A nanobody against a glutaredoxin domain-containing protein from Actinomycetota

The starting design was a 113-residue nanobody that sat against a helix of the target, a glutaredoxin domain-containing protein from Actinomycetota, and reached an adjoining loop with CDR3. All structures were computed rather than measured, and each mutation's effect on binding was likewise a computational prediction.

Target sequence: MAARSDVSQDVATDNQLIMYSTPWCGYCRRLKSQMDRAGIPYTEIDITDDPESTAFVESVNGGNQTVPTVRLPDGRALTNPTLPQLTAALAATS

Starting nanobody: EVQLVESGGGVVQPGGSLRLSCVASRISIAGDMMAWYRQTPGNQRDWLATISNNGYIKYADSVKGRFTVSRDNAKNTVYLQMNSLRPEDTALYYCRDTFRGYWGQGTLVTVSS

This is the structural model for those sequences.
Amino acid sequence: MAARSDVSQDVATDNQLIMYSTPWCGYCRRLKSQMDRAGIPYTEIDITDDPESTAFVESVNGGNQTVPTVRLPDGRALTNPTLPQLTAALAATS
Amino acid sequence: EVQLVESGGGVVQPGGSLRLSCVASRISIAGDMMAWYRQTPGNQRDWLATISNNGYIKYADSVKGRFTVSRDNAKNTVYLQMNSLRPEDTALYYCRDTFRGYWGQGTLVTVSS
């Protein structure tokens, strides 16, 4: 019987900048555009119908599903940051 | 290498209780959002509960009121207390570190009379 692959890896993914979004979030599109222009690498996660990512966003926003919410590589979160706030926070983690 | 190891599974009667443990090695989970899932043969893993590093907890409707997730960061461990167990709770139970993407290998829970 073929078992499902159950692979766990602790390489690079937990050191990523993650932006939590929804498909129709205007602020999310603006922040993405700013990060792309600045050459800032990130992973976008759509929280729609994803209980893990929704729970994270709720956990840092007092129970609200506020997007964009950005998780820094060190695990801290910023809610709806400006690009300068984001870059300053990234510099502090190095 | 990094491992999540679940334990505490077994055979229990309907209405019974079990407490599952998930111990992490080679990483600290104190800063991580952790989750429990379960899987029956031929199906996708079902999300059950999530616990954040700051104490936020969310449950799937199917287990709310019966299951309780908790953590002990000093022991690098996450727990799932399962009460009022039903035959449909029979499954392989998995711990997951949601930030790092790790899965444990699972611990089997069988609820039968």

Residues are numbered sequentially along each chain, not by an antibody scheme. Nanobody Tyr37, Arg96 and Thr98 gathered around the target's Glu52, while nanobody Tyr56 and Lys58 engaged its Glu58. Nanobody Trp47, Thr50 and Met33 covered target Pro51, Ala55 and Phe56. In CDR3, Phe99 lay against target Phe56 and Arg71, and Arg100 paired with target Asp14. Each variant was compared with the baseline, the best design up to that point. Below, residues belong to the nanobody unless assigned to the target.

1. The first variant had histidine in place of Arg96, which formed a salt bridge with target Glu52, and tyrosine in place of Phe99, which rested on target Phe56 and Arg71. It ranked far worse, and no reliable binding pose emerged. Histidine is shorter than arginine and mostly uncharged, so the salt bridge was probably lost; the added hydroxyl at 99 may also have been hard to accommodate.

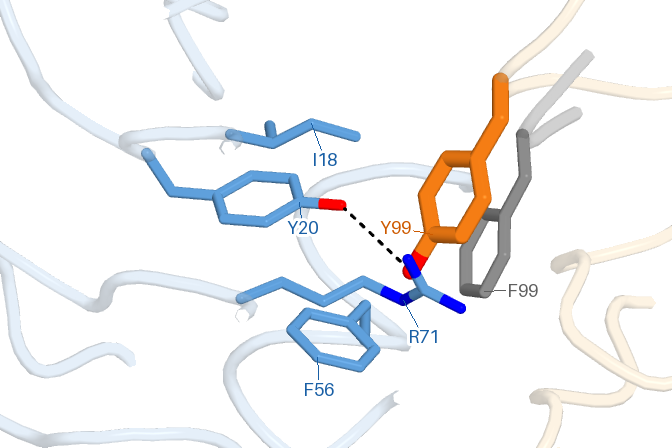
Tyrosine in place of Phe99 near target Ile18, Tyr20, Phe56 and Arg71, with the old side chain gray, the new one orange and target residues blue. Each close-up shows one of several predicted models, with close polar atoms joined by dashes; a bond that most other predictions lack is treated as absent in the text.

2. Glutamine was put in place of Tyr56, which lay along target Ala55, Glu58 and Ser59 and hydrogen-bonded to that glutamate, and arginine in place of Thr98, which touched target Glu52. The pair was predicted to be severely damaging, leaving the pose uncertain. Glutamine lacks the broad ring that covered the helix, and arginine, despite its complementary charge, may have crowded Arg96.

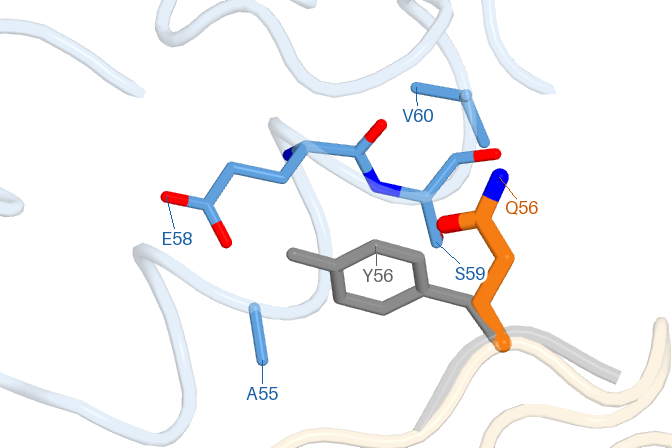
Glutamine in place of Tyr56, overlaid on the baseline pose, with target Ala55, Glu58, Ser59 and Val60.

3. Next came aspartate in place of Ser52, which grazed target Ser59, and alanine in place of Gly101, which brushed target Val7 and Gln9. Predicted affinity was much lower, and the nanobody could not be placed with confidence. Such faint contacts hardly explained this. Aspartate may have been repelled by the acidic helix, or CDR3 may have needed glycine's flexibility.

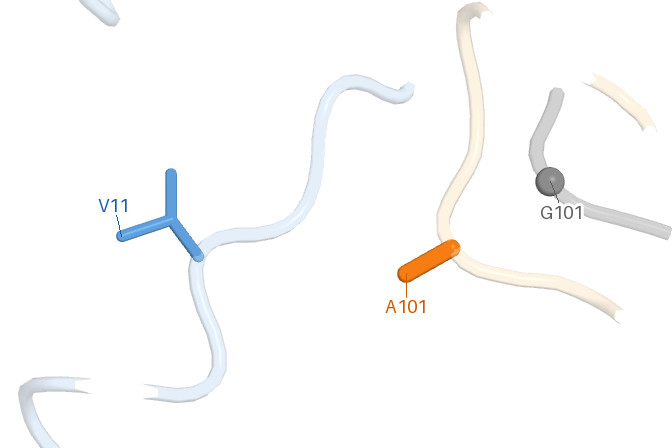
Alanine in place of Gly101, shown with target Val11.

4. This variant carried arginine in place of Lys58, which touched target Ala55 and paired with target Glu58, and serine in place of Thr98, a neighbor of target Glu52. It ranked better and became the baseline. Arg58 kept both of lysine's interactions, and Ser98 hydrogen-bonded to target Glu52, although Arg96 no longer packed against that residue, nor Tyr56 against target Ala55. The new hydrogen bond or arginine's broader charged group could account for the gain.

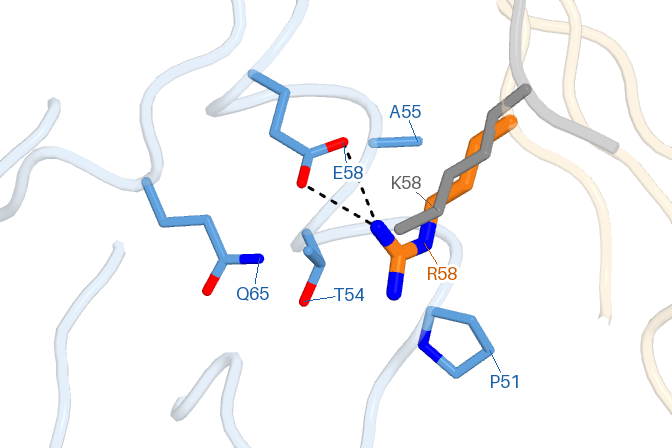
Arginine in place of Lys58, with target Pro51, Thr54, Ala55, Glu58 and Gln65.

5. Alanine was introduced in place of Ser52, at the edge of target Ser59, and threonine in place of Ile57, which had no lasting contact with the target. The combination was predicted to be advantageous and was carried forward. Neither residue made a new contact, but Arg58 now reached target Thr54 and Arg96 touched target Gln9. The benefit was presumably indirect, perhaps a small adjustment of CDR2.

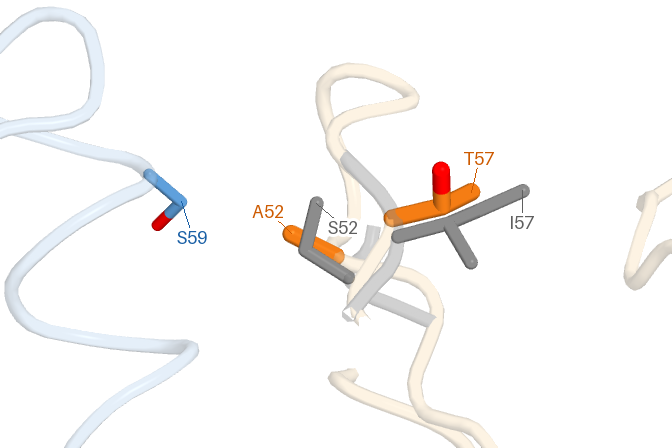
Alanine in place of Ser52 and threonine in place of Ile57, with target Ser59.

6. Threonine returned in place of Ser98, the hydrogen-bond partner of target Glu52, alongside proline in place of Gly101, which skimmed target Gln9. These mutations were predicted to destabilize the complex greatly, and no dependable pose was found. Since threonine had been compatible with the starting pose, proline was the likelier cause: its ring restricts the backbone where glycine leaves it free.

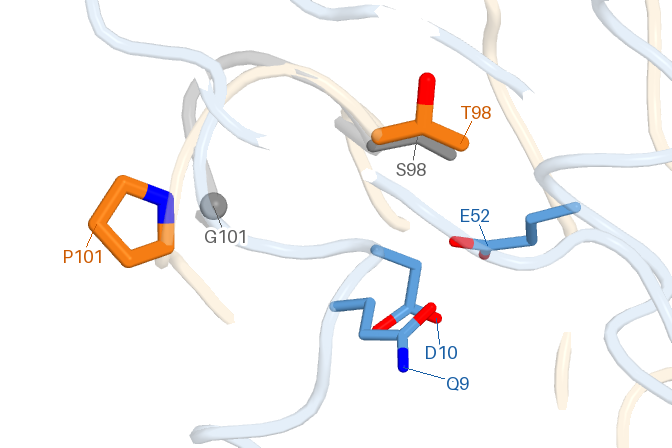
Threonine in place of Ser98 and proline in place of Gly101, with target Gln9, Asp10 and Glu52.

7. Asparagine went in place of Ala52, which scarcely reached target Ser59, and phenylalanine in place of Tyr56, which hydrogen-bonded to target Glu58 and also contacted target Ser59 and Gly63. The variant ranked far below the baseline. Asn52 gained a hydrogen bond to target Ser59, and the new ring still lay on the helix, but it could not hydrogen-bond to target Glu58. The pose shifted, parting Arg96 from target Gln9 and breaking a backbone hydrogen bond between Phe99 and target Thr13. These losses apparently outweighed the gain.

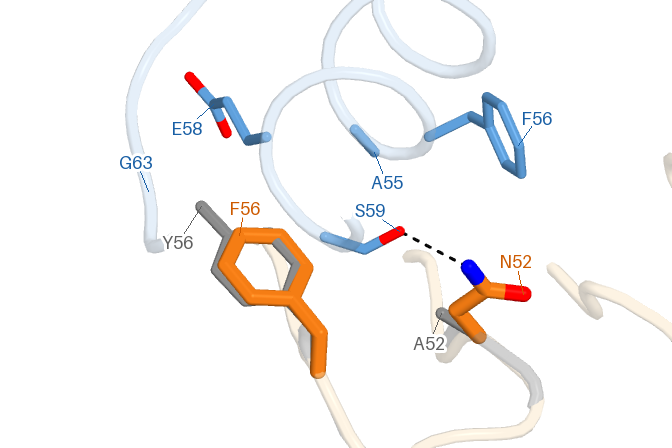
Phenylalanine in place of Tyr56 and asparagine in place of Ala52, with target Ala55, Phe56, Glu58, Ser59 and Gly63.

8. Aspartate was tried in place of Tyr56, the partner of target Glu58, with threonine in place of Phe99. That phenylalanine packed against target Phe56 and Arg71, while its backbone hydrogen-bonded to target Thr13 and Asp14. Predicted affinity fell steeply, and the pose was unresolved. Both aromatic surfaces were gone, and the aspartate would have set one negative charge beside another.

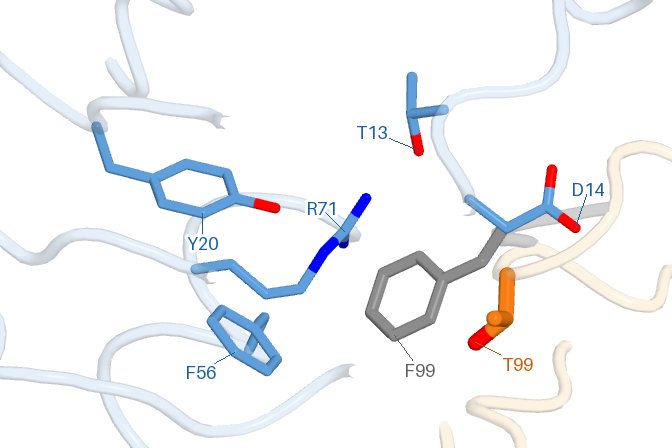
Threonine in place of Phe99, overlaid on the baseline pose, with target Thr13, Asp14, Tyr20, Phe56 and Arg71.

9. The same sites received asparagine in place of Tyr56, beside target Glu58, and tyrosine in place of Phe99, beside target Phe56 and Arg71. This too ranked much worse, with no convincing pose. Asparagine avoided charge repulsion but was probably too short to replace tyrosine's packing and hydrogen bond. The effect of Tyr99 could not be separated from this.

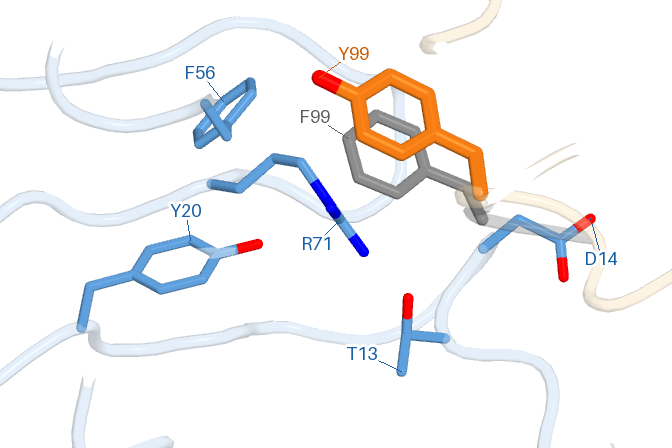
Tyrosine in place of Phe99, overlaid on the baseline pose, with target Thr13, Asp14, Tyr20, Phe56 and Arg71.

10. Isoleucine in place of Ala30 and aspartate in place of Asn53 altered CDR1 and CDR2 at positions with no persistent target contact. Predicted affinity was higher, and this variant became the baseline. The new side chains also stayed clear of the target. Met33 gained contact with target Glu52, while Arg96 and Trp103 lost theirs with target Gln9. The contacts offered no clear explanation, though the loops may have settled differently.

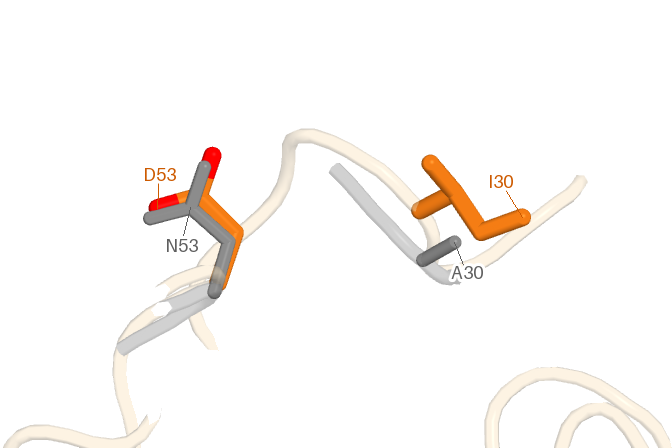
Isoleucine in place of Ala30 and aspartate in place of Asn53, with no target residue near enough to be drawn.

11. Asparagine in place of Ala52, at the fringe of target Ser59, was combined with phenylalanine in place of Arg58, which lay across target Thr54 and Ala55 and paired with target Glu58. The result was predicted to be highly damaging, and no pose could be trusted. Phenylalanine cannot form the salt bridge, and asparagine may have been too bulky for position 52.

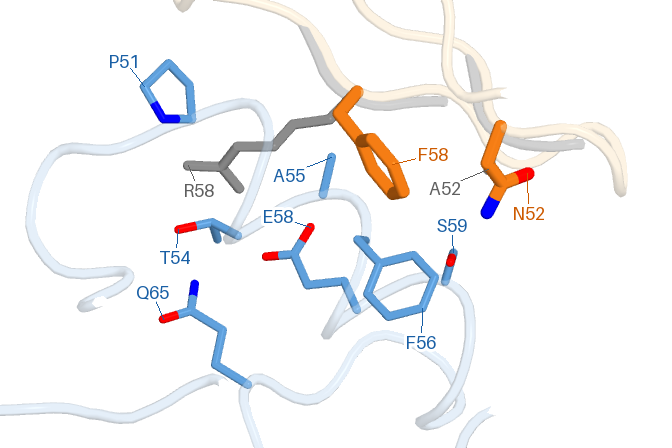
Phenylalanine in place of Arg58 and asparagine in place of Ala52, overlaid on the baseline pose, with target Pro51, Thr54, Ala55, Phe56, Glu58, Ser59 and Gln65.

12. CDR2 received histidine in place of Thr50, which rested on target Ala55, and tyrosine in place of Asn54, which hydrogen-bonded to the backbone of target Ser59. The variant ranked far worse and lacked a well-defined pose. A ring at 50 may have held the helix away, while tyrosine was unlikely to reproduce asparagine's short-range hydrogen bond.

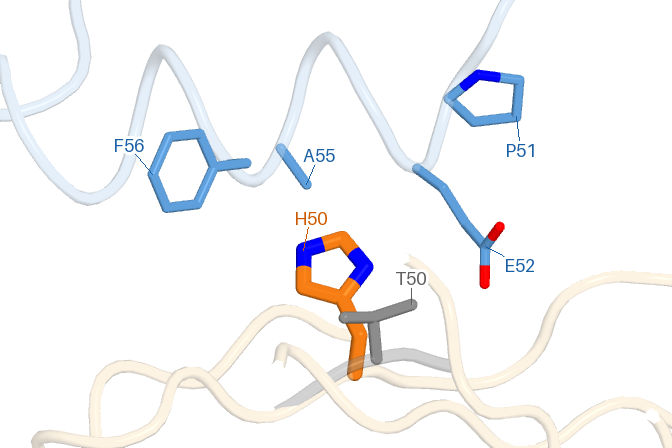
Histidine in place of Thr50, with target Pro51, Glu52, Ala55 and Phe56.

13. Serine in place of Asn54, the contact to the backbone of target Ser59, was accompanied by isoleucine in place of Phe99, which packed against target Asp14, Phe56 and Arg71. A large destabilization of the complex was predicted. In the shifted pose, Ser54 made no steady contact. Ile99 still touched target Asp14 and Arg71 but lost target Phe56 and the backbone hydrogen bonds to the loop, suggesting that hydrophobicity could not substitute for the ring's shape.

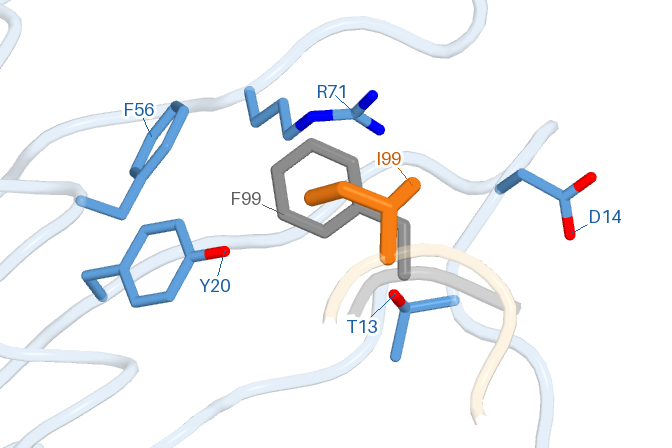
Isoleucine in place of Phe99, with target Thr13, Asp14, Tyr20, Phe56 and Arg71.

14. Lysine was set in place of Met33, which contacted target Glu52 and Phe56, and aspartate in place of Arg96, which by now formed salt bridges with target Asp10 and Glu52. Predicted affinity dropped sharply, and no credible pose remained. Charge reversal between these carboxylates was probably repulsive, and lysine would have brought a charge against the target's aromatic ring.

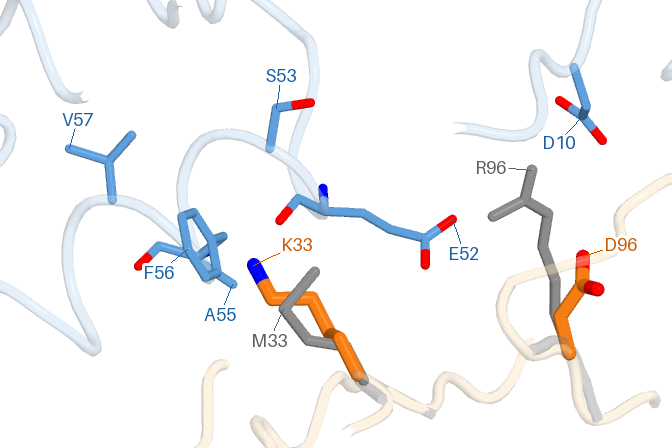
Aspartate in place of Arg96 and lysine in place of Met33, overlaid on the baseline pose, with target Asp10, Glu52, Ser53, Ala55, Phe56 and Val57.

15. Phenylalanine in place of Tyr56 and lysine in place of Ser98 changed the hydrogen-bond donors to target Glu58 and Glu52, respectively. The variant ranked much worse. Lys98 did form a salt bridge with target Glu52, although Met33 lost contact with that residue. The ring at 56 packed on target Ala55, Glu58 and Ser59 without a hydrogen bond. As in variant 7, the missing hydroxyl was a plausible cause, though lysine's bulk may have contributed.

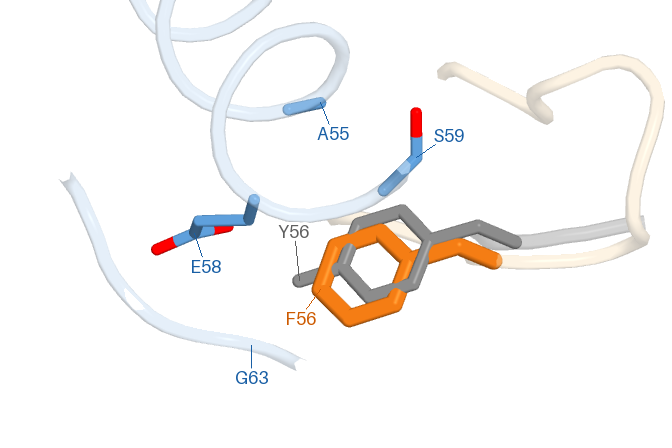
Phenylalanine in place of Tyr56, with target Ala55, Glu58, Ser59 and Gly63.

16. Arginine in place of Ala35, which touched target Glu52, was paired with tryptophan in place of Phe99, which lay against target Asp14, Phe56 and Arg71. The mutations were predicted to be very damaging, and the pose was indeterminate. Both enlarged side chains within the interface, so overcrowding probably outweighed any attraction between arginine and the glutamate.

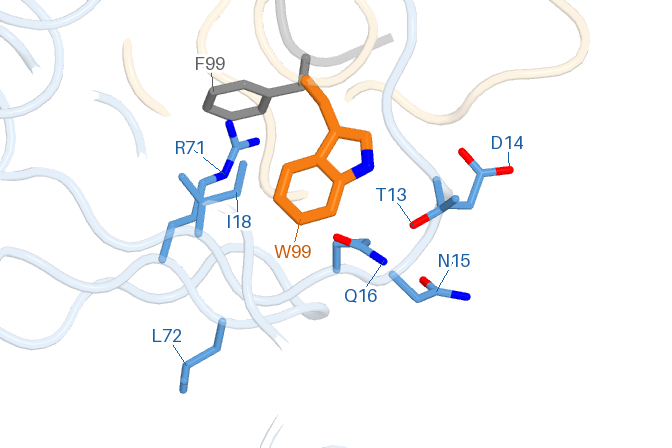
Tryptophan in place of Phe99, with target Thr13, Asp14, Asn15, Gln16, Ile18, Arg71 and Leu72.

17. Serine was tested in place of Tyr56, which engaged target Glu58 and Ser59, with tyrosine in place of Phe99, the link to the target's loop, Phe56 and Arg71. Predicted affinity was far lower, without a reliable pose. Serine retained a hydroxyl, but presumably lacked the reach and packing surface of the ring. Tyr99 again could not be judged alone.

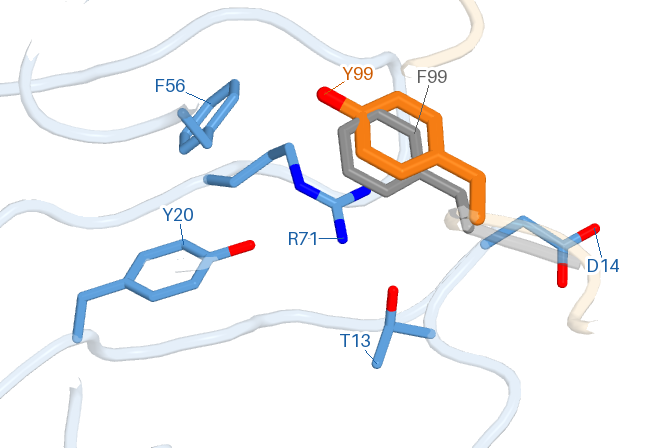
Tyrosine in place of Phe99, overlaid on the baseline pose, with target Thr13, Asp14, Tyr20, Phe56 and Arg71.

18. This variant had tyrosine in place of Ala52, just touching target Ser59, and histidine in place of Arg100, which lay against target Asp14. It ranked far worse, and its placement was uncertain. Tyrosine may not have fitted beside the helix, and histidine would have offered little positive charge to the acidic loop.

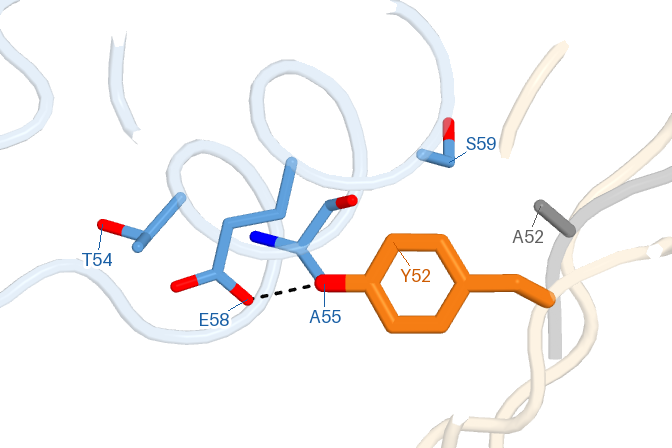
Tyrosine in place of Ala52, with target Thr54, Ala55, Glu58 and Ser59.

19. Methionine was put in place of Arg58, the salt-bridge partner of target Glu58, and leucine in place of Arg100, next to target Asp14. Together they were predicted to destabilize the complex strongly, and no firm pose was obtained. Both residues could still offer nonpolar packing, which suggested that positive charge mattered at one or both sites.

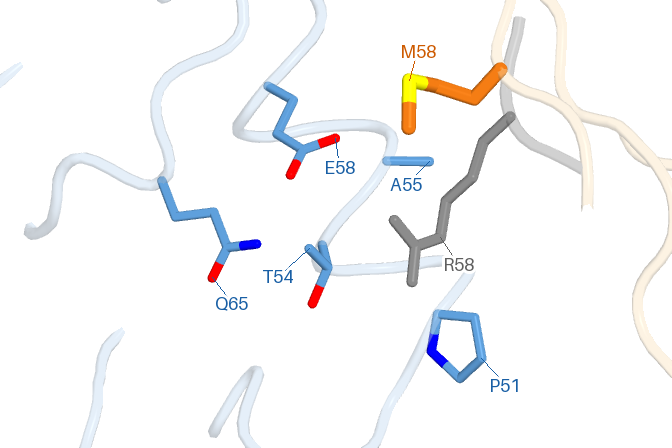
Methionine in place of Arg58, with target Pro51, Thr54, Ala55, Glu58 and Gln65.

The best design overall was variant 10, which ranked far better than the start and had a confidently predicted interface. It carried Ile30, Ala52, Asp53, Thr57, Arg58 and Ser98.

Final nanobody: EVQLVESGGGVVQPGGSLRLSCVASRISIIGDMMAWYRQTPGNQRDWLATIADNGYTRYADSVKGRFTVSRDNAKNTVYLQMNSLRPEDTALYYCRDSFRGYWGQGTLVTVSS

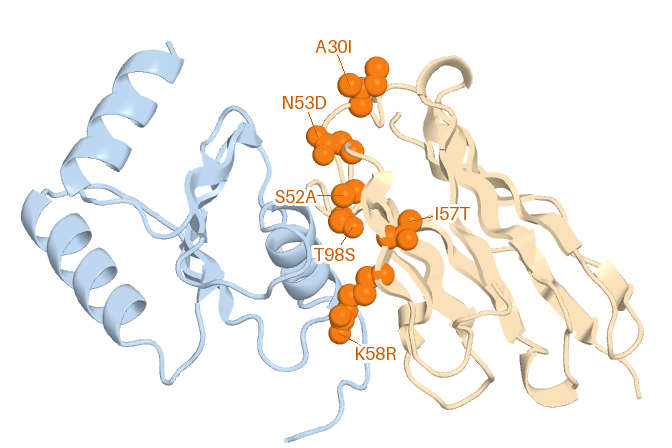
The final complex, with the target pale blue, the nanobody pale orange and side chains that differ from the start as orange spheres.

The predictions favored a binder that met this target's acidic residues with positive charges and hydrogen-bond donors of suitable size. Target Glu52 was held by Tyr37, Ser98 and Arg96, with Arg96 also pairing with target Asp10, to which Trp103 hydrogen-bonded. Target Glu58 was served by Arg58 and by Tyr56, whose ring and hydroxyl both appeared to matter. Phenylalanine was preferred at 99, packing on target Phe56 and Arg71 while its backbone bonded to the loop, with Arg100 beside target Asp14. Met33, Trp47 and Thr50 covered the helix, and Asn54 reached the backbone of target Ser59.

The predictions disfavored removing or reversing the positive charges, adding bulk at 35, 50, 52 or 98, and replacing Tyr56, Phe99 or Gly101. Because mutations always came in pairs, each single-site preference remained an inference. The favored designs kept the aromatic and charged core, making only conservative changes within it and others at its margins.